# A nanobody against endonuclease HI_1296

The target is the uncharacterized endonuclease HI_1296 from Haemophilus influenzae.

Target sequence: ACSREKNTCRVVKISDGDTLTCLTKGNKSIKVRLAEIDAPEKSQAFGQKSKKTLSDLVYQKNVRLARKGKDRYQRTLAVVYYQKQNINLEMVKQGMAWAYKQYSHDPIYLQAQENAQAKGIGLWADNNPIEPSQWRRQEKINMAFDYQTFPSSISLFPT

Starting nanobody, numbered sequentially along its chain: DVQLVESGGGLVQPGGSLRLSCAASGFDIDDYSMGWFRQAPGKEREFIGAIASLSGEIFYAVSEKGRFTISRDNSKNTLYLQMNSLRPEDTAVYYCAAWLTSSYSGRLDYYWGQGTLVTVSS

Structure prediction before any mutation:
């Protein structure tokens, strides 16, 4: 009970579909990474729609954070609740984020993703959507390659 | 300590019904996601369905095909699985589980019951 009150904050910024900034009563700014999900990057297909969906759900609202630790970038990993609604799960249900398979096998998130895939909603309207982790790896390769220019006749797509 | 105790398993004829119970102690079942899994001999543990923490939203695996219903009774701190139209293929040890969403760097930590055997046979 007491810990739930300490874990509430007002959402003041949406950075993308799985990252937001929340302001506590003590005026501390908490950068929150939504646990269990991976949203399209801003430069990726559906990235702006994913960001807008998270904004529509929680921007300027008071939310509760169920904290799961910190990531290597010192963001608070959390499940975000608005009232009783699990916002992380809602992003998967609407096809605006992937269930994060590499680090968690929560069957509820996986089933929500399967349901969204079957209905072809959100990012699943794309026949061959690219995982955000794969997108990030490809962007890193592209940036490194731009620094050391290659002739156009050589393939730029490693496996 | 968190404990889950399943009951209600047994021998049932094809076409019959059973209701399994999972009595939880050491935590409030509202605070955890809870679900049912089963494991037939020689097969991997199979997800049946779950109730999400707090919201109470229920998810079922596609293989369940509408024959099973999950519910809970918060006053008894108990999760239920109602199984109808049972078939020999439903013979398995049925497990109740409770979990919280894992951290970015960790594995999902389940609390498991000891299981209850359901045998569907003439």
């Amino acid at each position: 009970a007491c810990s739930r009150e300490k874990n509430t904050c007002r959402v003041v910024k949406i950075s993308d579909g799985d990252t937001l900034t929340c302001l506590t009563k003590g005026n501390k700014s908490i950068k929150v990474r939504l646990a269990e999900i991976d949203a399209p990057e801003k430069s990726q297909a559906f990235g702006q729609k994913s960001k807008k969906t998270l904004s529509d759900l929680v921007y300027q609202k008071n939310v509760r954070l169920a904290r799961k630790g910190k990531d290597r970038y010192q963001r608070t990993l959390a499940v975000v609740y608005y009232q009783k609604q699990n916002i992380n799960l809602e992003m998967v249900k609407q096809g605006m984020a992937w269930a994060y398979k590499q680090y968690s096998h929560d069957p509820i998130y996986l089933q929500a993703q399967e349901n969204a895939q079957a209905k072809g909603i959100g990012l699943w309207a794309d026949n061959n959507p690219i995982e955000p982790s794969q997108w990030r790896r490809q962007e890193k390769i592209n940036m490194a390659f731009d620094y050391q220019t290659f002739p156009s006749s050589i393939s730029l797509f490693p496996t | 300590d968190v404990q889950l105790v399943e009951s209600g398993g047994g021998l049932v004829q094809p076409g019959g019904s059973l209701r399994l119970s999972c009595a939880a102690s050491g935590f409030d079942i509202d605070d955890y996601s809870m679900g049912w899994f089963r494991q037939a001999p020689g097969k991997e543990r199979e997800f049946i369905g779950a109730i999400a923490s707090l919201s109470g939203e229920i998810f079922y695996a596609v293989s369940e095909k509408g024959r099973f219903t999950i519910s809970r009774d918060n006053s008894k701190n108990t999760l239920y699985l109602q199984m109808n139209s049972l078939r020999p293929e439903d013979t398995a040890v049925y497990y109740c589980a409770a979990w919280l969403t894992s951290s970015y760097s960790g594995r999902l930590d389940y609390y498991w019951g000891q299981g209850t055997l359901v045998t569907v046979s003439s």

All structures and effects on binding described here are computed predictions, not measurements.

1. According to the prediction, changing the binder's isoleucine 29 to aspartate, alanine 52 to tyrosine and serine 102 to arginine makes it far worse at holding the target than the starting design. Originally, Ser102 in CDR3 hydrogen-bonds to target Glu36 and Ser104, Ala52 in CDR2 grazes target Ile108, and Ile29 has no steady partner. The candidate has no reliable placement on the target. Two much larger side chains may crowd the interface, but their effects cannot be separated from that of Asp29.

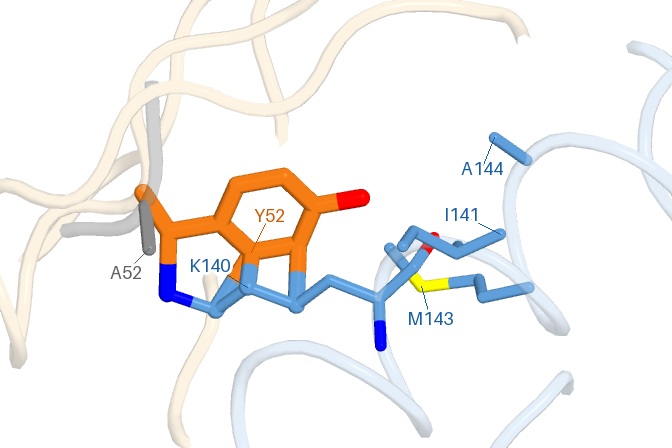
Alanine 52 to tyrosine, with the old binder overlaid on the new pose, the old side chain gray, the new one orange, and target Lys140, Ile141, Met143 and Ala144 blue. The close-ups each come from a single predicted structure, whose polar contacts are dashed; the description keeps to bonds found in a majority of the models.

2. The binder bearing glutamate 57 to aspartate is predicted to stick about as well as the starting design. Glu57 both lies against target Lys93 and forms a salt bridge with it. The shorter aspartate keeps only the bridge, while binder Phe59 takes up packing against that lysine. Binder Asp30 also pairs with target Lys84, without evident benefit. Either acid seems adequate at 57, and the starting design is kept.

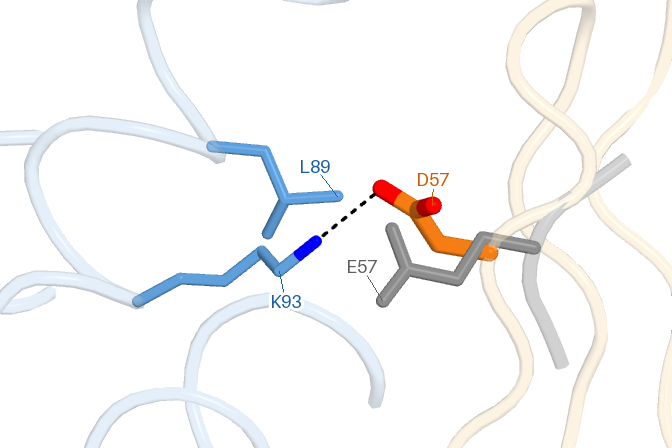
Glutamate 57 to aspartate, with target Leu89 and Lys93.

3. With serine 33 to tryptophan, serine 103 to glutamine and tyrosine 104 to leucine, the modelled complex weakens greatly. In the starting binder, Tyr104 rests against target Leu77, Tyr100 and Tyr103, Ser103 meets target Lys68, and Ser33 in CDR1 brushes target Ile108. No dependable arrangement emerges afterward. Losing the broad aromatic face at 104 and forcing a large ring in at 33 are both plausible causes.

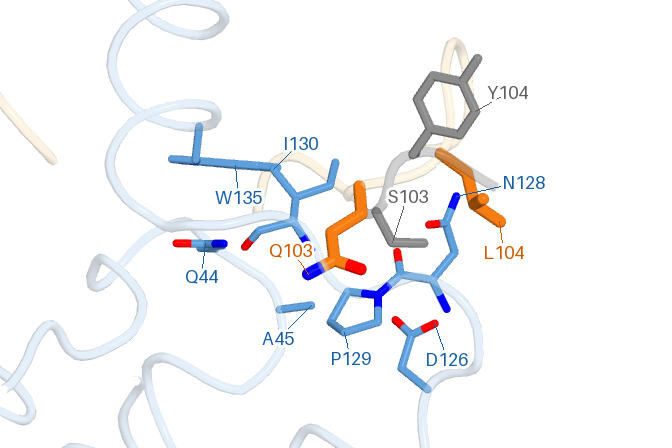
Serine 103 to glutamine and tyrosine 104 to leucine, overlaid in the new pose, with target Gln44, Pro129, Ile130 and Trp135.

4. Predicted affinity after serine 53 to valine and serine 102 to aspartate is essentially unchanged. Valine cannot make the hydrogen bond that Ser53 offers target Tyr81, and Asp102 gives up the bonds to target Glu36 and Ser104. New contacts may compensate, as binder Thr101 bonds to target Lys68 and binder Phe59 reaches target Lys93. Neither serine appears indispensable, but the replacements are not carried forward.

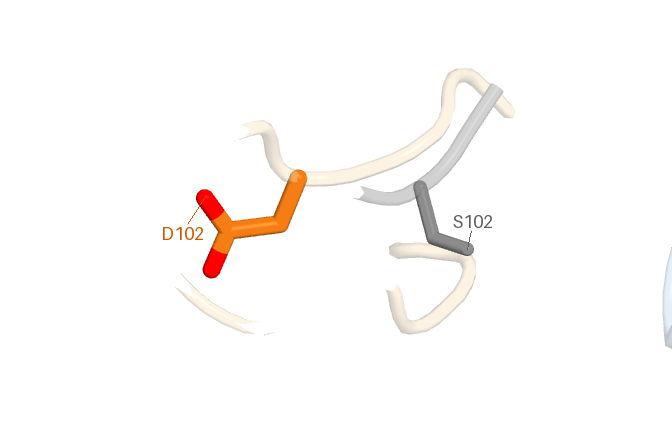
Serine 102 to aspartate, overlaid in the new pose, with no target residue near enough to draw.

5. The variant with serine 55 to aspartate, glutamate 57 to glutamine and phenylalanine 59 to isoleucine is expected to bind far worse. Phe59 normally spans a largely nonpolar helical patch of target Leu89, Ile108, Gln111 and Ala112, while Ser55 only skims target Lys84. The candidate cannot be positioned with confidence. Isoleucine may cover the patch poorly, and neutral glutamine cannot reproduce the salt bridge from Glu57 to target Lys93.

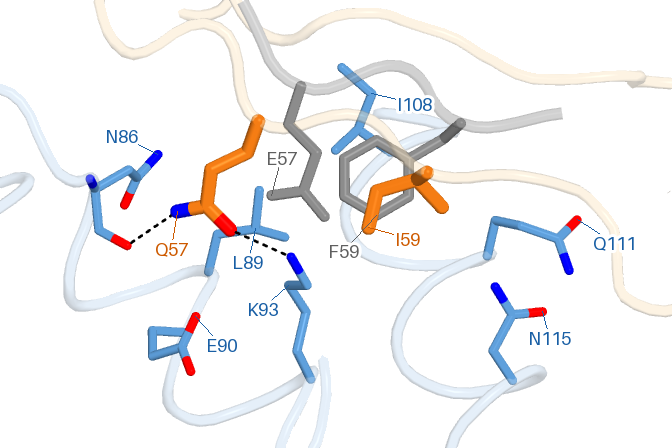
Phenylalanine 59 to isoleucine and glutamate 57 to glutamine, with target Leu89, Lys93, Ile108 and Gln111.

6. According to the prediction, aspartate 31 to glutamate, threonine 101 to lysine and tyrosine 104 to methionine leave the binder much less able to hold the target. Asp31 has no lasting contact to lose, but Thr101 sits against target Glu36 and Val79, and Tyr104 against target Leu77 and nearby tyrosines. The new binding mode is unresolved. Flexible chains may be poor substitutes for a compact threonine and a flat ring.

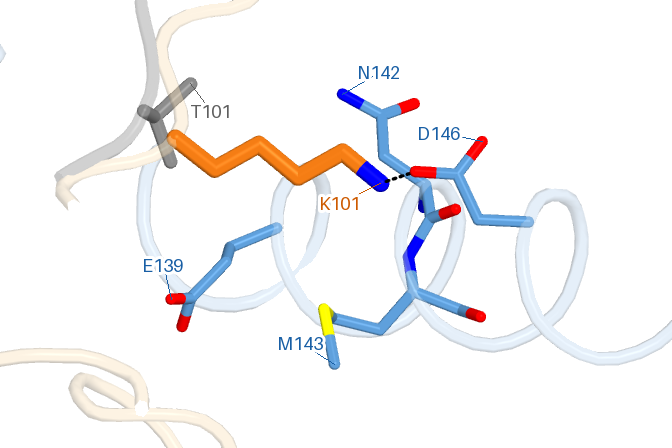
Threonine 101 to lysine, overlaid in the new pose, with target Glu139, Asn142, Met143 and Asp146.

7. The binder bearing leucine 108 to lysine is computed to stick far worse than the best design so far, still the starting one. Leu108 in CDR3 lies against target Asp106, so a positive charge might seem a natural partner. Yet this replacement alone leaves no well-defined complex. The position probably needs leucine's branched, nonpolar shape more than an opposite charge.

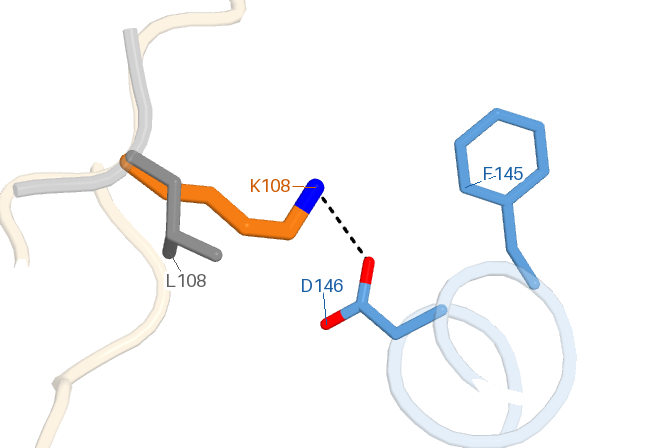
Leucine 108 to lysine, overlaid in the new pose, with target Phe145 and Asp146.

8. Owing to leucine 54 to asparagine and serine 103 to glycine, the predicted complex weakens sharply. Beforehand, Leu54 leans on target Tyr81 and Ser103 on target Lys68, both in strands, and afterward the binder's location is uncertain. A polar amide may suit the tyrosine ring less well than a hydrocarbon does, and glycine may loosen CDR3.

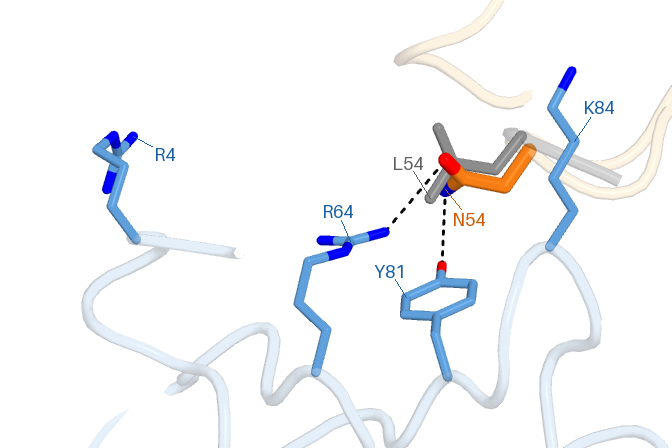
Leucine 54 to asparagine, with target Arg4, Arg64, Tyr81 and Lys84.

9. Computed affinity after leucine 54 to isoleucine and leucine 100 to glutamate is greatly improved. Ile54 preserves the packing against target Tyr81 and extends it to Lys84. Glu100, like the leucine before it, only grazes target Lys68, and now also Asp106. Elsewhere, binder Phe59 gains target Lys93, although binder Glu57 comes near the like-charged target Glu90. Broader packing at 54 and attraction between Glu100 and the nearby lysine could both contribute. Both replacements are carried forward.

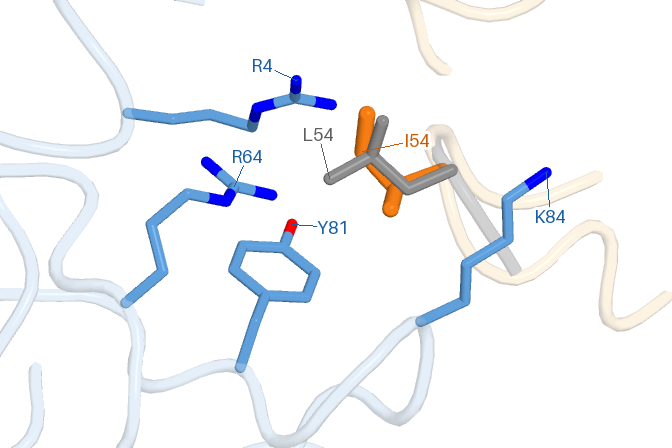
Leucine 54 to isoleucine, with target Arg4, Arg64, Tyr81 and Lys84.

10. The variant with serine 33 to phenylalanine, tryptophan 99 to methionine and leucine 108 to tyrosine is predicted to bind far worse than candidate 9. There, Trp99 hydrogen-bonds to target Asp106 and covers Pro107 and Ile108, while binder Leu108 meets target His105 and Asp106. The new candidate finds no convincing seat. Methionine lacks both the indole's area and its hydrogen-bond donor, a likely cost, though added rings at 108 and at 33, beside target Ile108, may also interfere.

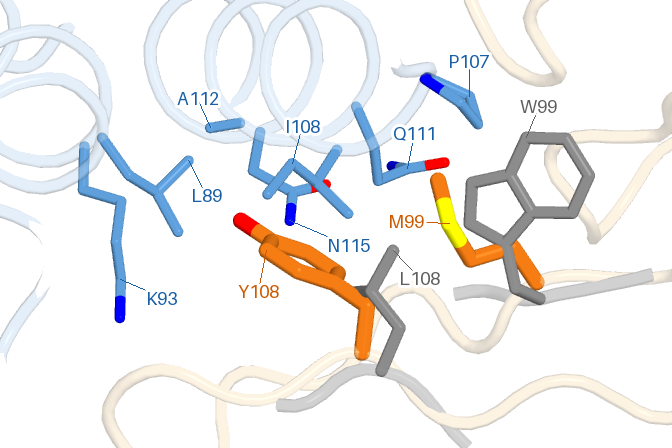
Leucine 108 to tyrosine and tryptophan 99 to methionine, overlaid in the new pose, with target Leu89, Pro107, Ile108 and Gln111.

11. According to the prediction, serine 53 to tyrosine and isoleucine 54 back to leucine make the binder no better or worse at holding the target. Where Ser53 hardly reaches target Tyr81, Tyr53 lies against it and hydrogen-bonds to target Arg4 and Arg64. Leu54 retains target Tyr81 and Lys84. However, binder Ala52 loses its packing with target Ile108, and binder Phe59 with target Lys93, so gains and losses may cancel. Candidate 9 remains the best design so far.

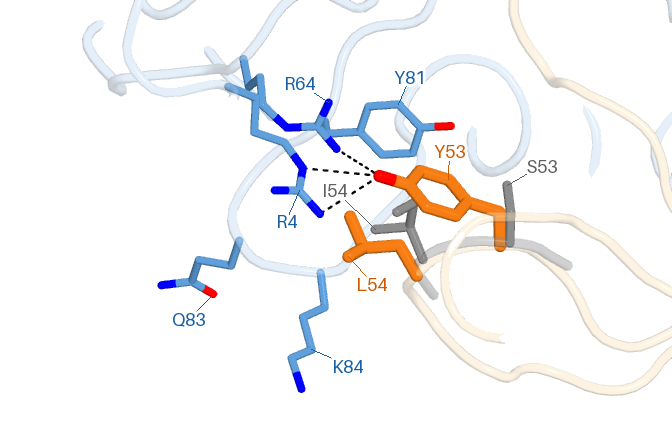
Isoleucine 54 to leucine and serine 53 to tyrosine, with target Arg4, Arg64, Tyr81 and Lys84.

12. The binder bearing serine 53 to alanine is expected to stick slightly better than the best design so far. Both residues make only glancing contact with target Tyr81, so the contacts do not explain the small gain. The hydroxyl appears unnecessary in this setting, and Ala53 is carried forward.

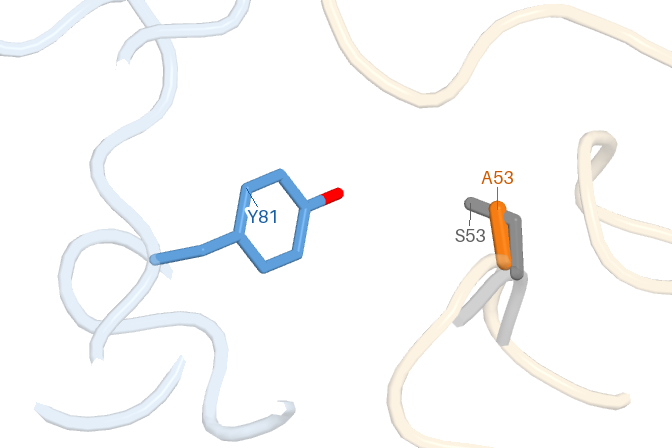
Serine 53 to alanine, with target Tyr81.

13. With alanine 52 to leucine, threonine 101 to glutamate and tyrosine 110 to aspartate, the modelled complex becomes much weaker. Leu52 still meets target Ile108, and position 110 stays marginal beside target His105. Unlike the lightly engaged Thr101, Glu101 hydrogen-bonds to target Tyr81 and Asn86, but it brings negative charge close to target Asp106. The binder shifts, and its Phe47, Ala50 and Ile54 lose their packing with target Pro107, Ile108 and Lys84, respectively. Repulsion and extra bulk may outweigh the new bonds.

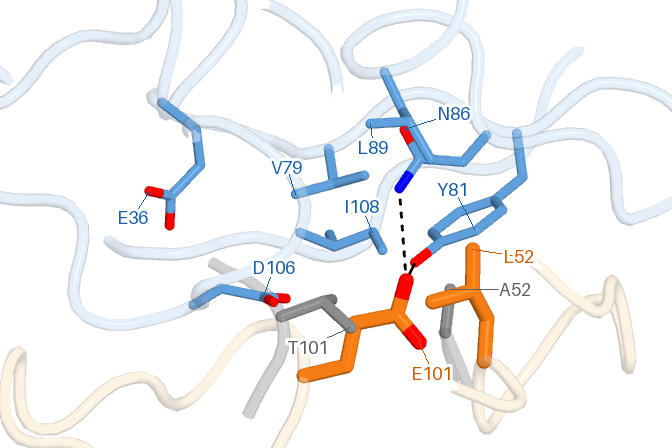
Threonine 101 to glutamate and alanine 52 to leucine, with target Tyr81, Asn86, Asp106 and Ile108.

14. Predicted affinity after isoleucine 54 to aspartate and aspartate 109 to serine is greatly reduced. Asp109 has no steady target partner, whereas Ile54 rests against target Tyr81 and Lys84. An aspartate could in principle pair with that lysine, but no trustworthy pose results. As in candidate 8, the result suggests that 54 should be nonpolar, although neither candidate changes it alone.

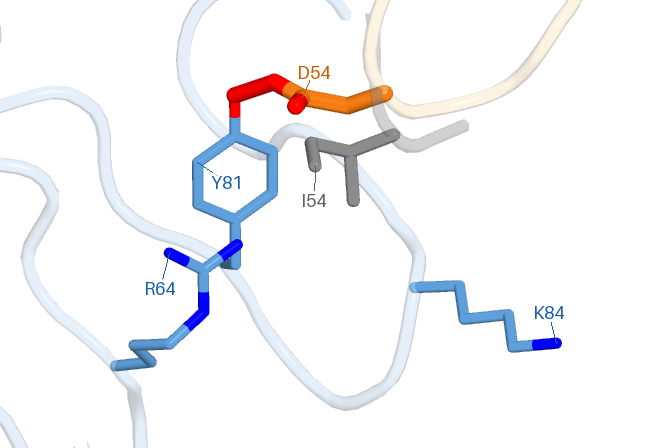
Isoleucine 54 to aspartate, with target Arg64, Tyr81 and Lys84.

15. The variant with glutamate 57 to aspartate, serine 102 to proline and serine 103 to tyrosine is computed to bind better than candidate 12. The two serines there have little or no contact. Now Pro102 fits against target Tyr103 and Ser104, with a backbone hydrogen bond to the former, and the binder's own Tyr103 lies against target Lys68. Asp57 keeps the salt bridge to target Lys93, meets Leu89 and avoids the close approach to Glu90. Since Asp57 alone is neutral in candidate 2, the CDR3 pair may matter more, though the background differs. All three are carried forward.

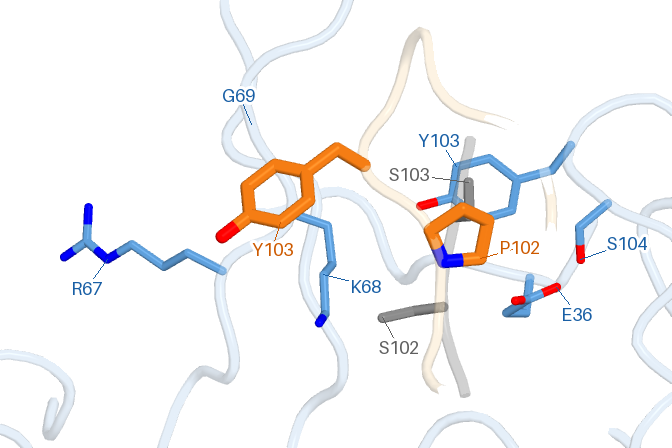
Serine 102 to proline and serine 103 to tyrosine, overlaid in the new pose, with target Glu36, Lys68, Tyr103 and Ser104.

16. According to the prediction, alanine 52 to tryptophan, glutamate 100 to lysine and proline 102 to glutamine make the binder far worse at holding the target. In candidate 15, Glu100 forms a salt bridge with target Lys68, Ala52 nestles against target Ile108, and Pro102 against target Tyr103 and Ser104. The new interface cannot be reliably described. Charge reversal, crowding at 52 and loss of proline's rigidity are each possible causes.

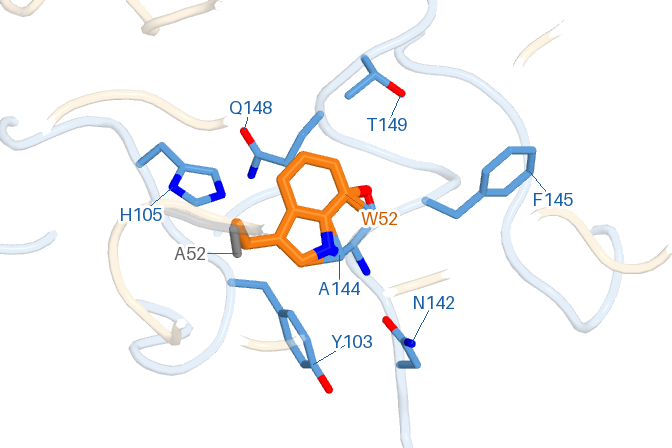
Alanine 52 to tryptophan, overlaid in the new pose, with target Tyr103, His105, Asn142 and Phe145.

17. The binder bearing isoleucine 58 to threonine, threonine 101 to serine and aspartate 109 to serine is predicted to stick worse than the best design so far. Positions 58 and 109 have no steady contact before or after. Thr101, however, touches target Glu36, Lys68, Val79 and Tyr103 and bonds to Lys68 through its backbone, whereas Ser101 merely skims target Ala66 and Tyr81 in a shifted pose. Threonine's methyl group may help seat the loop, though the other replacements could act indirectly.

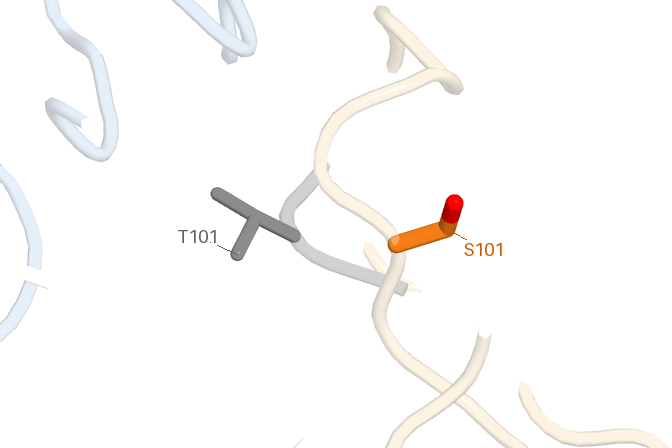
Threonine 101 to serine, overlaid in the new pose, with no target residue near enough to draw.

18. Owing to isoleucine 54 to leucine, glutamate 100 to glycine and proline 102 to tyrosine, the computed complex weakens greatly. Leu54 keeps target Tyr81 and Lys84, but Gly100 forfeits the salt bridge to target Lys68. As the binder shifts, residue 102 leaves target Tyr103 and Ser104 for Ala1, Arg4 and Ala66. Leucine at 54 is tolerated in candidate 11, which makes the CDR3 replacements the likelier cause.

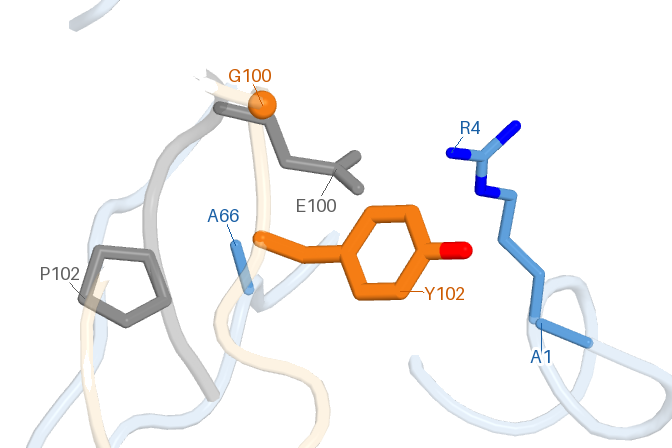
Proline 102 to tyrosine and glutamate 100 to glycine, overlaid in the new pose, with target Ala1, Arg4 and Ala66.

The best design overall is candidate 15, predicted to bind far better than the start through a confidently modelled interface. Its new residues are Ala53, Ile54, Asp57, Glu100, Pro102 and Tyr103.

Final sequence: DVQLVESGGGLVQPGGSLRLSCAASGFDIDDYSMGWFRQAPGKEREFIGAIAAISGDIFYAVSEKGRFTISRDNSKNTLYLQMNSLRPEDTAVYYCAAWETPYYSGRLDYYWGQGTLVTVSS

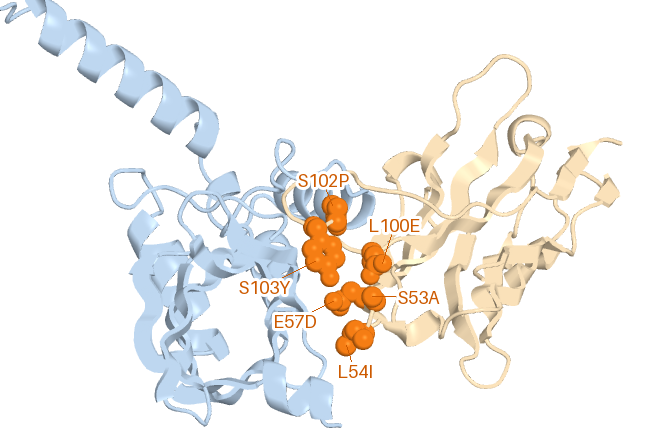
The final complex, with the target pale blue, the binder pale orange and the side chains that differ from the start as orange spheres.

The predictions favor a binder that covers the target's helical patch at Leu89, Pro107, Ile108, Gln111 and Ala112 with aromatic residues, here Phe47, Phe59 and Trp99, alongside small alanines at 50 and 52. In CDR2 they also favor a branched nonpolar residue at 54 against target Tyr81 and Lys84, and an acid at 57 for target Lys93. Position 53 is permissive, with a slight preference for alanine.

In CDR3, the favored combination is glutamate at 100 paired with target Lys68, compact threonine and proline at 101 and 102, tyrosines at 103 and 104 along the target strand bearing Lys68, and leucine at 108. The clearest thing to avoid is lysine at 108. Evidence from combined replacements also argues against bulk at 33 or 52, polar residues at 54, long charged chains at 101, and loss of the rings at 59, 99 or 104.